The target is a bacterial protein of the single-strand binding protein family. Its site lies mainly on β-strands and adjoining loops, and the binder is a nanobody of 121 residues.

Target sequence: MQKEMLNINGNLINEVEIKVIKGKDGEVKAANFTLFRKMGKVGEKKKEYINCNVYGEKVEFTKEFEKGDFIHVFGYFKEVKKEDKSYRNFIVKHLNKADKTVNEEEE

Starting nanobody sequence: EVQLVESGGRLVRTGGSLRLSCAASGDTDSIILYGWFRQAPGKEREVVAEILTAGGDTWHADFVKGRFTISRDNAKNTVYLQMNSLKPEDTAVYYCAASTISPDHEVSQHWGQGTQVTVSS

Predicted complex (target, then binder):
């Protein structure tokens, strides 16, 4: 499976959780948060919950996020398998607050 | 645990209005999404409307567009469904639902007992 870079807009549904983790050359900051969106055809829109992970210096940008903010993220999904479960994390490369009134997406 | 109690369902005439309420109790801080669903006899349960607790964005099913409005009290424990221009086809049991999400990103759905809405000719 090839990695596809994606742009996702969604509402921040929980407070950003910031942790310090061990990296090769010392401590690295990591941020975790979840976005919510409805996507799909009109009348068939489905709920999506996107678990986002941010590493390094970009974590500082997440400190001004508040629950309910409309957030744009650019990155890719990474599948993770644990104990016969499969789930996806979105690895964020770029992020910013978006205008809360711009929330309509059609596929 | 989250508990949901609906109220307000009753008999109304075609063209009438009705407001449903849903009181949430328990671990209400974990709720990220409220919804109203309905189930008519012989039909599958279907979503009517949903509202995010963070930011307040709403979604309504096409079959209720312009007639029903979901809303929430600024105190975050009560959600409403305002139903206008009621039709016999709206006759159903209406359920309040709440969604919670775990740190492992598992969504759990919690349901009320339902409240009957009957729309007569």
């Amino acid at each position: 499976m090839q990695k596809e870079m994606l742009n996702i807009n969604g509402n921040l549904i929980n407070e950003v959780e910031i942790k310090v983790i061990k990296g090769k050359d010392g401590e690295v900051k990591a941020a975790n948060f979840t976005l919510f969106r409805k996507m799909g055809k009109v009348g068939e829109k489905k709920k999506e919950y996107i678990n986002c992970n941010v590493y390094g210096e970009k974590v500082e940008f997440t400190k001004e996020f508040e629950k309910g903010d409309f957030i744009h993220v650019f990155g890719y999904f990474k599948e993770v398998k644990k104990e016969d479960k499969s789930y996806r994390n979105f690895i964020v490369k770029h992020l910013n607050k978006a205008d809360k009134t711009v929330n309509e997406e059609e596929e | 645990e989250v508990q949901l109690v609906e109220s307000g369902g009753r008999l109304v005439r075609t063209g009438g209005s009705l407001r449903l309420s849903c009181a949430a109790s328990g671990d209400t801080d974990s709720i990220i999404l409220y919804g109203w669903f309905r189930q008519a006899p012989g039909k599958e349960r279907e979503v009517v409307a949903e509202i995010l607790t963070a930011g307040g964005d709403t979604w309504h099913a096409d079959f209720v567009k312009g007639r029903f409005t979901i809303s929430r009290d600024n105190a975050k424990n009560t959600v409403y469904l305002q139903m206008n221009s009621l039709k016999p086809e709206d006759t159903a049991v209406y359920y309040c639902a709440a969604s919670t999400i775990s740190p492992d990103h598992e969504v759990s759905q919690h349901w009320g007992q339902g409240t009957q809405v009957t729309v007569s000719s």

Numbering is sequential along each chain and follows no antibody scheme. The site combines the target's hydrophobic Ile13, Phe36 and Tyr49 with polar Asn11, Thr34 and Asn51 and basic Lys38 and Lys47. All structures and binding outcomes here are computed, not measured. Each candidate is built on and compared with the template, the best design so far.

The first candidate changes isoleucine 32 to valine in CDR1 and isoleucine 101 to tyrosine in CDR3. Ile32 rests on target Ile13 and Tyr49, while Ile101 only grazes these and Thr34. The variant's predicted affinity for the target increases, and it becomes the template. Val32 keeps both partners, and Tyr101 lies against all three, hydrogen bonding to Thr34. Fuller packing may help, but neither change can be credited alone.

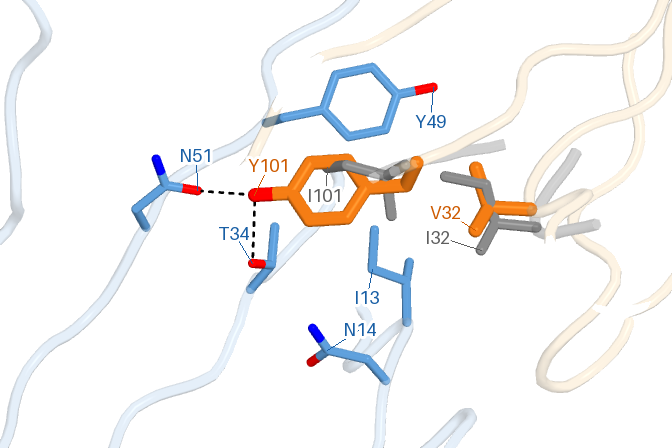
Isoleucine 32 to valine and isoleucine 101 to tyrosine, with old side chains gray, new ones orange, and target residues including Ile13, Thr34 and Tyr49 blue. Each close-up shows one of several predicted models, with close polar atoms joined by dashes; the description keeps to bonds found in a majority of the models.

Leucine 33 to tyrosine alters a CDR1 residue touching target Phe36 and Lys47. Bearing this substitution, the binder is predicted to bind less strongly, so Leu33 stays. Tyr33 has the same partners, but the pose shifts, binder Trp59 leaves Phe36, and Tyr101 loses its hydrogen bond. The ring probably needs more room than is available.

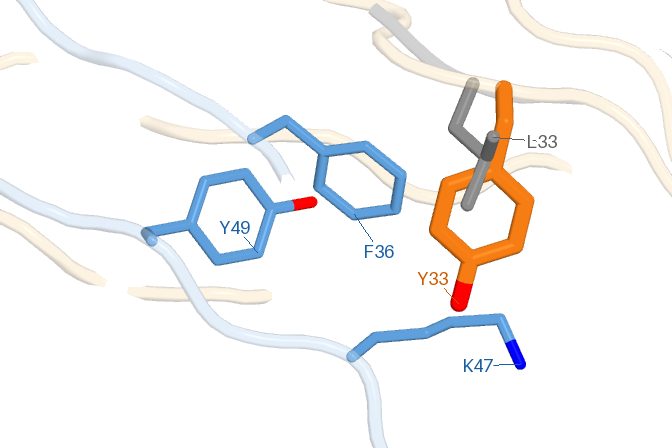
Leucine 33 to tyrosine, beside target Phe36, Lys47 and Tyr49.

In CDR2, aspartate 57 to threonine replaces a carboxylate that hydrogen bonds to target Asn11 and pairs with Lys100. In short, much worse binding is expected, and the template stands. No reliable pose emerges, so blaming the loss of those bonds is only a conjecture.

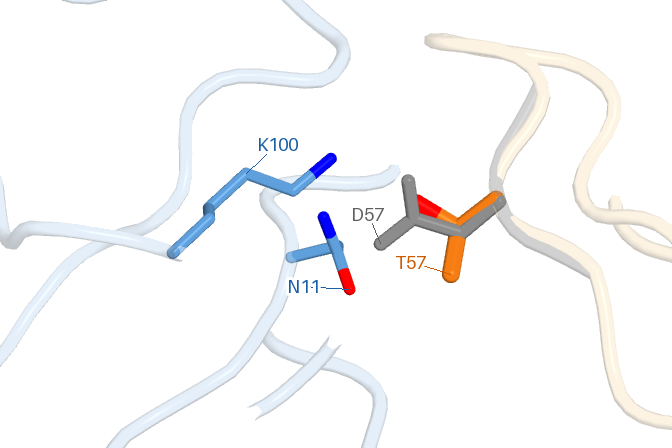
Aspartate 57 to threonine, laid onto the template's pose near target Asn11 and Lys100.

The next candidate combines alanine 54 to valine in CDR2 with histidine 105 to threonine in CDR3; the old residues touch target Lys67 and Asn51, respectively. The variant shows poorer modelled binding and is set aside. Val54 also reaches target Ile13 and Gly68, but Thr105 has no lasting contact, and binder Glu106 loses its salt bridge to target Lys85. Either change could be responsible.

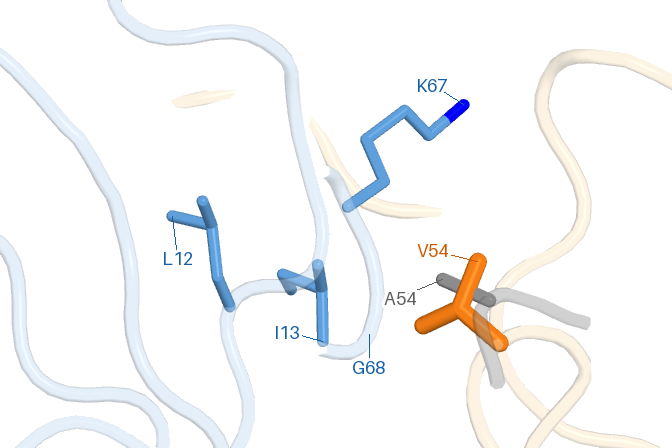
Alanine 54 to valine, with target Ile13, Lys67 and Gly68.

Serine 99 to aspartate concerns a CDR3 residue that just brushes target Tyr49. The predicted effect on binding is positive, and the change is carried forward. Asp99 forms a salt bridge with target Lys47 and both leans on and hydrogen bonds to Tyr49. A carboxylate suits this neighbouring amine and hydroxyl, apparently outweighing the packing that binder Leu33 and Glu50 lose against Lys47.

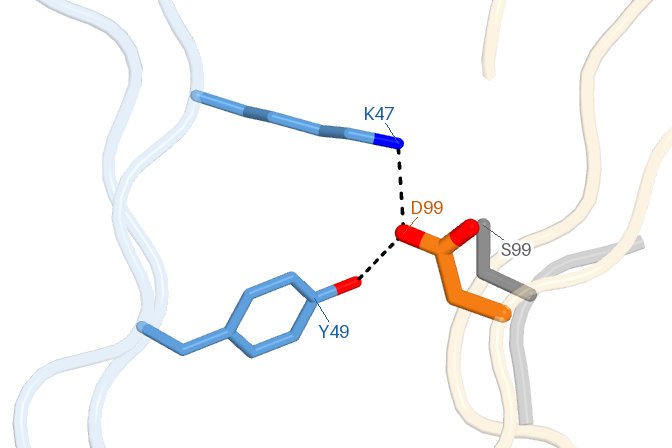
Serine 99 to aspartate, with target Lys47 and Tyr49.

Tryptophan 59 to arginine is then paired with aspartate 99 to tryptophan. Trp59, in CDR2, covers target Phe36 and Lys38, while Asp99 holds Lys47 and Tyr49. The variant's computed affinity decreases sharply, and neither change is kept. The binder cannot be placed with confidence. Adding a cation and removing an anion near lysines is plausibly unfavorable, though the two effects are not separated.

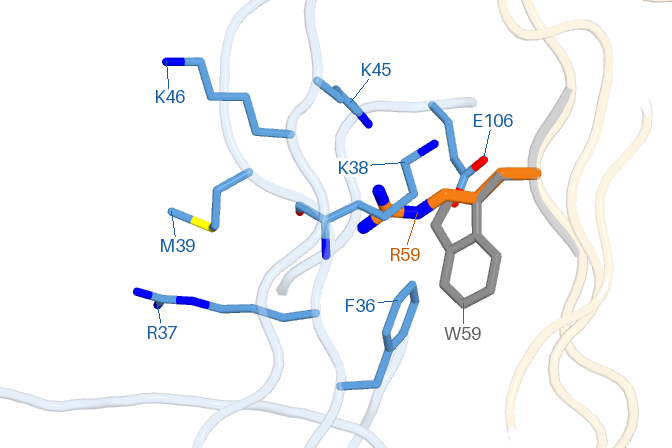
Tryptophan 59 to arginine, laid onto the template's pose near target Phe36, Arg37 and Lys38.

Alanine 54 to leucine enlarges the residue lying against target Lys67. With this substitution, the binder is predicted to bind far less strongly, and alanine remains. Leu54 touches target Lys67 and Gly68, while binder Asp57 loses its hydrogen bond to target Asn11. Bulk here may displace CDR2, which would also fit the earlier valine candidate.

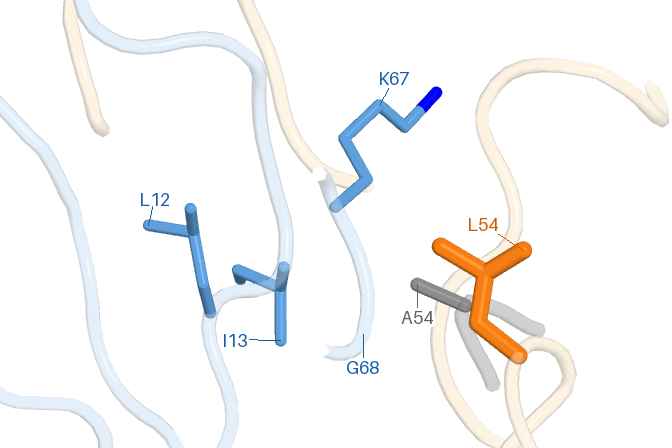
Alanine 54 to leucine, with target Ile13, Lys67 and Gly68.

Tyrosine 101 to leucine exchanges a ring that contacts target Ile13 and hydrogen bonds to Thr34. The prediction, in brief, is better binding, and this candidate becomes the template. Leu101 settles against target Asn14 and Thr34, and binder Ala54 now reaches Ile13. Hydrophobic fit seems to matter more here than the hydrogen bond.

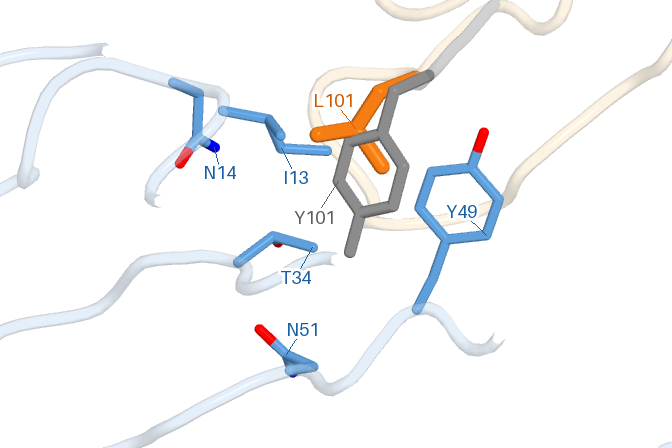
Tyrosine 101 to leucine, among target Ile13, Asn14 and Thr34.

Leucine 52 to tyrosine affects a CDR2 residue seated among target Asn11, Ile13 and Phe36. The variant shows much poorer predicted binding and is dropped. Tyr52 loses Ile13, binder Asp57 its bond to Asn11, and Trp59 its contact with Phe36. The larger ring probably unsettles CDR2 more than new contacts elsewhere can offset.

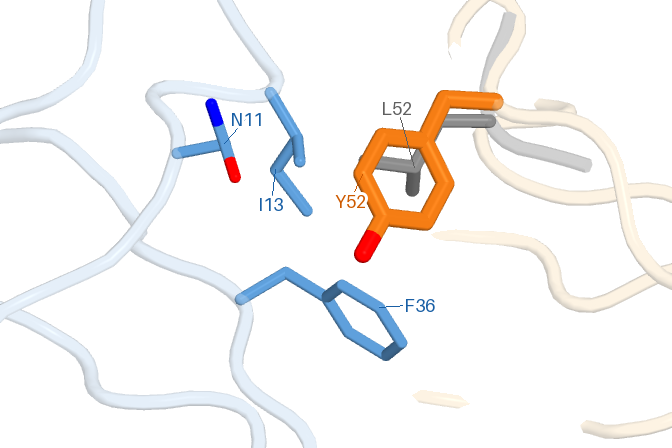
Leucine 52 to tyrosine, with target Asn11, Ile13 and Phe36.

Aspartate 57 to threonine recurs on the present template, where Asp57 still engages target Asn11 and Lys100. The computed effect on binding is about neutral, and the template is retained. Thr57 merely skims Asn11. The intervening changes at binder positions 99 and 101 may make the aspartate's bonds dispensable, but the contacts do not establish why the two results differ.

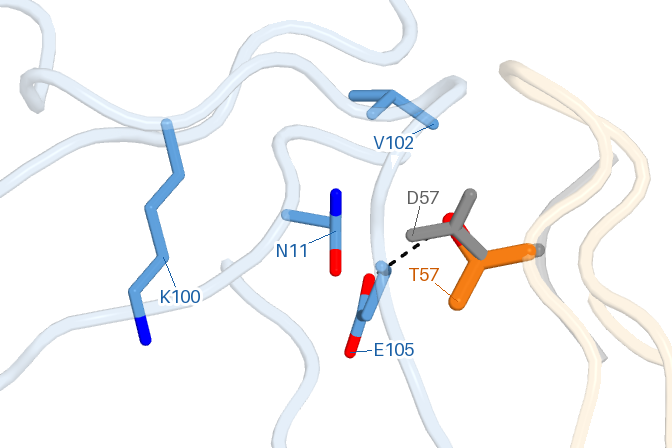
Aspartate 57 to threonine, near target Asn11, Lys100 and Val102.

Valine 32 to isoleucine comes together with leucine 33 to valine. Val32 sits on target Ile13 and Tyr49, and Leu33 on Phe36. The variant's predicted affinity falls steeply, and both changes are discarded. Those contacts persist and Val33 adds Tyr49, but binder Leu101 leaves target Thr34 and binder Glu106 loses a hydrogen bond to target Tyr87. Reshaping CDR1 may thus disturb CDR3.

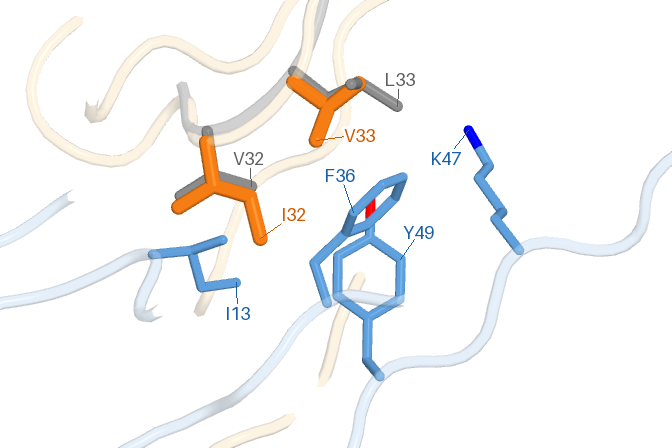
Valine 32 to isoleucine and leucine 33 to valine, with target Ile13, Phe36 and Tyr49.

Glutamate 50 to valine replaces a CDR2 residue that forms salt bridges with target Lys38 and Lys47. Carrying valine, the binder is expected to bind much less strongly, so Glu50 stays. Val50 makes no consistent contact, presumably because a short, neutral side chain can neither reach nor attract the lysines.

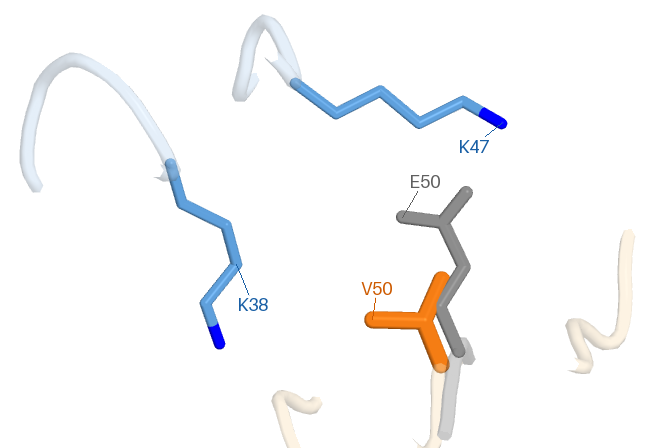
Glutamate 50 to valine, with target Lys38 and Lys47.

Valine 32 to leucine lengthens the side chain facing target Ile13 and Tyr49. Put briefly, far worse binding is predicted, and valine is kept. Leu32 retains both partners, yet binder Leu101 comes away from target Asn14 and Thr34. As in the preceding isoleucine candidate, a larger residue at 32 may crowd Leu101.

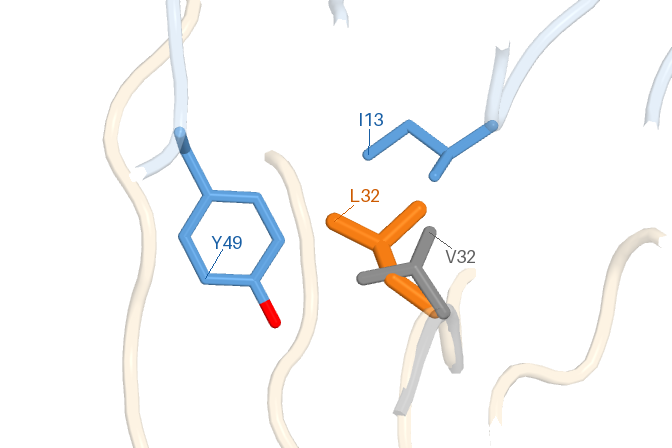
Valine 32 to leucine, beside target Ile13 and Tyr49.

Histidine 105 to arginine alters a residue that now hydrogen bonds to target Asn32 and touches Asn51. The variant shows essentially unchanged modelled binding, leaving the template in place. Arg105 preserves both interactions and adds a salt bridge to target Glu17. The cost of desolvating and ordering arginine may cancel that gain.

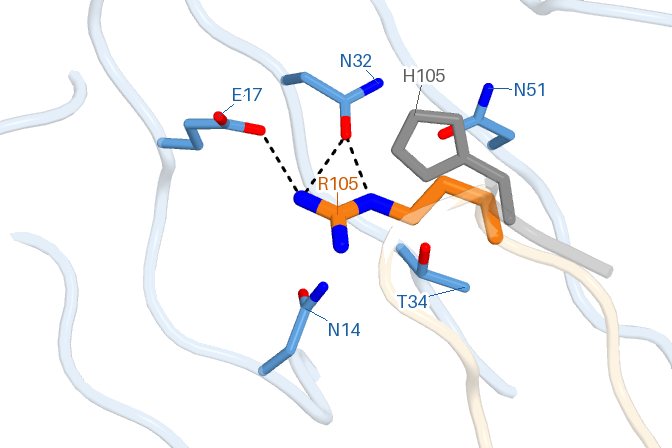
Histidine 105 to arginine, with target Glu17, Asn32 and Asn51.

Another candidate joins leucine 52 to phenylalanine with histidine 105 to tyrosine. Leu52 contacts target Asn11, Ile13 and Phe36, and His105 meets Asn32 and Asn51. The predicted effect is strongly negative, and the template holds. No dependable pose is found. Crowding at 52 would agree with the tyrosine result there, but the change at 105 may contribute.

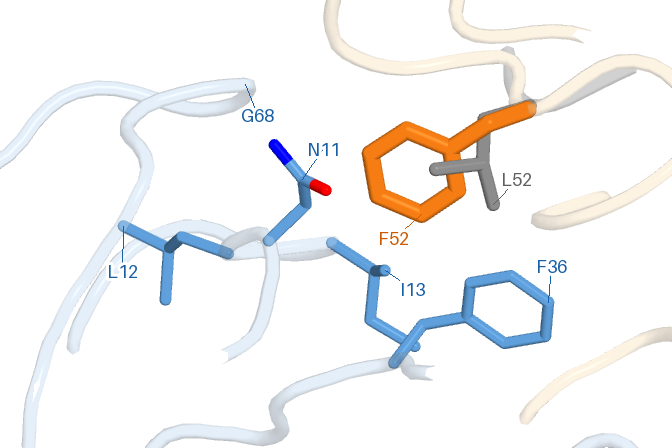
Leucine 52 to phenylalanine, among target Asn11, Ile13 and Phe36.

Aspartate 57 to leucine accompanies aspartate 99 to glutamate. Asp57 bonds to target Asn11 and Lys100, and Asp99 to Lys47 and Tyr49. The variant's computed affinity decreases, so both aspartates remain. Glu99 keeps its salt bridge and hydrogen bond, whereas Leu57 hardly reaches target Asn11 and Asn103, and binder Leu101 moves from target Asn14 to Ile13. Since this template tolerates threonine at 57, the bonds lost there are unlikely to be the whole explanation.

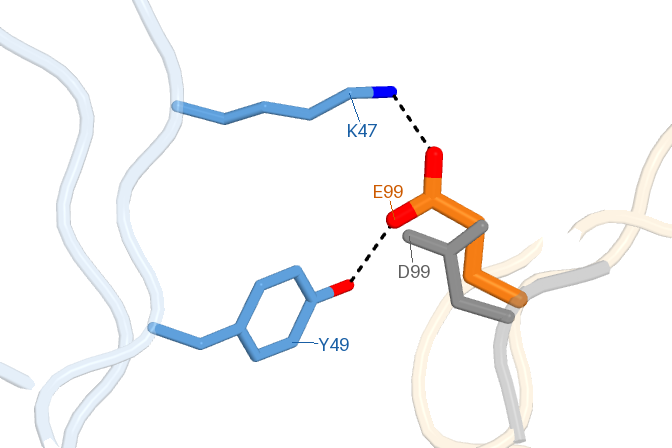
Aspartate 99 to glutamate, with target Lys47 and Tyr49.

Glutamate 50 to phenylalanine puts a ring in place of the carboxylate pairing with target Lys38 and Lys47. Bearing it, the binder is predicted to bind far less strongly, and the change is not adopted. Its pose is uncertain, but the missing negative charge, shared with the valine variant, is a likely cause.

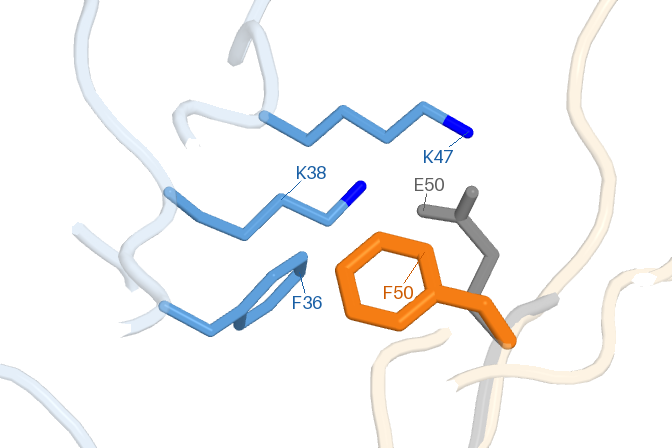
Glutamate 50 to phenylalanine, laid onto the template's pose near target Phe36, Lys38 and Lys47.

The best design overall differs from the start by isoleucine 32 to valine, serine 99 to aspartate and isoleucine 101 to leucine. Its interface is confidently modelled, and its predicted binding is far better than the start's.

Final nanobody sequence: EVQLVESGGRLVRTGGSLRLSCAASGDTDSIVLYGWFRQAPGKEREVVAEILTAGGDTWHADFVKGRFTISRDNAKNTVYLQMNSLKPEDTAVYYCAADTLSPDHEVSQHWGQGTQVTVSS

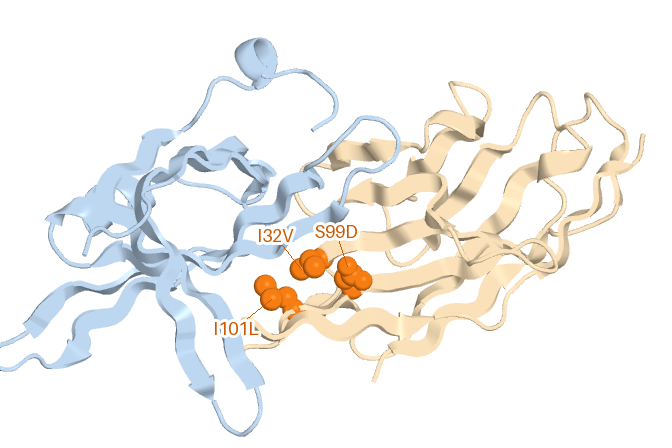
The whole final complex, with the target pale blue, the binder pale orange, and side chains differing from the start as orange spheres.

The predictions favor a binder that meets this target's lysines with acids: Glu50 for target Lys38 and Lys47, and Asp99 for Lys47 and Tyr49. They also favor modest aliphatic side chains, with binder Val32, Leu33 and Leu52 covering target Ile13, Phe36 and Tyr49, Ala54 beside Lys67, and Leu101 on Asn14 and Thr34. Binder Trp59 covers target Phe36 and Lys38, although it is never varied alone. Position 105 accepts histidine or arginine, and position 57 tolerates threonine only in the later template. The changes to avoid are those that remove the charge at 50, put aromatic rings at 33 or 52, or add bulk at 32 or 54, since a larger residue can keep its own contacts while costing its neighbours theirs.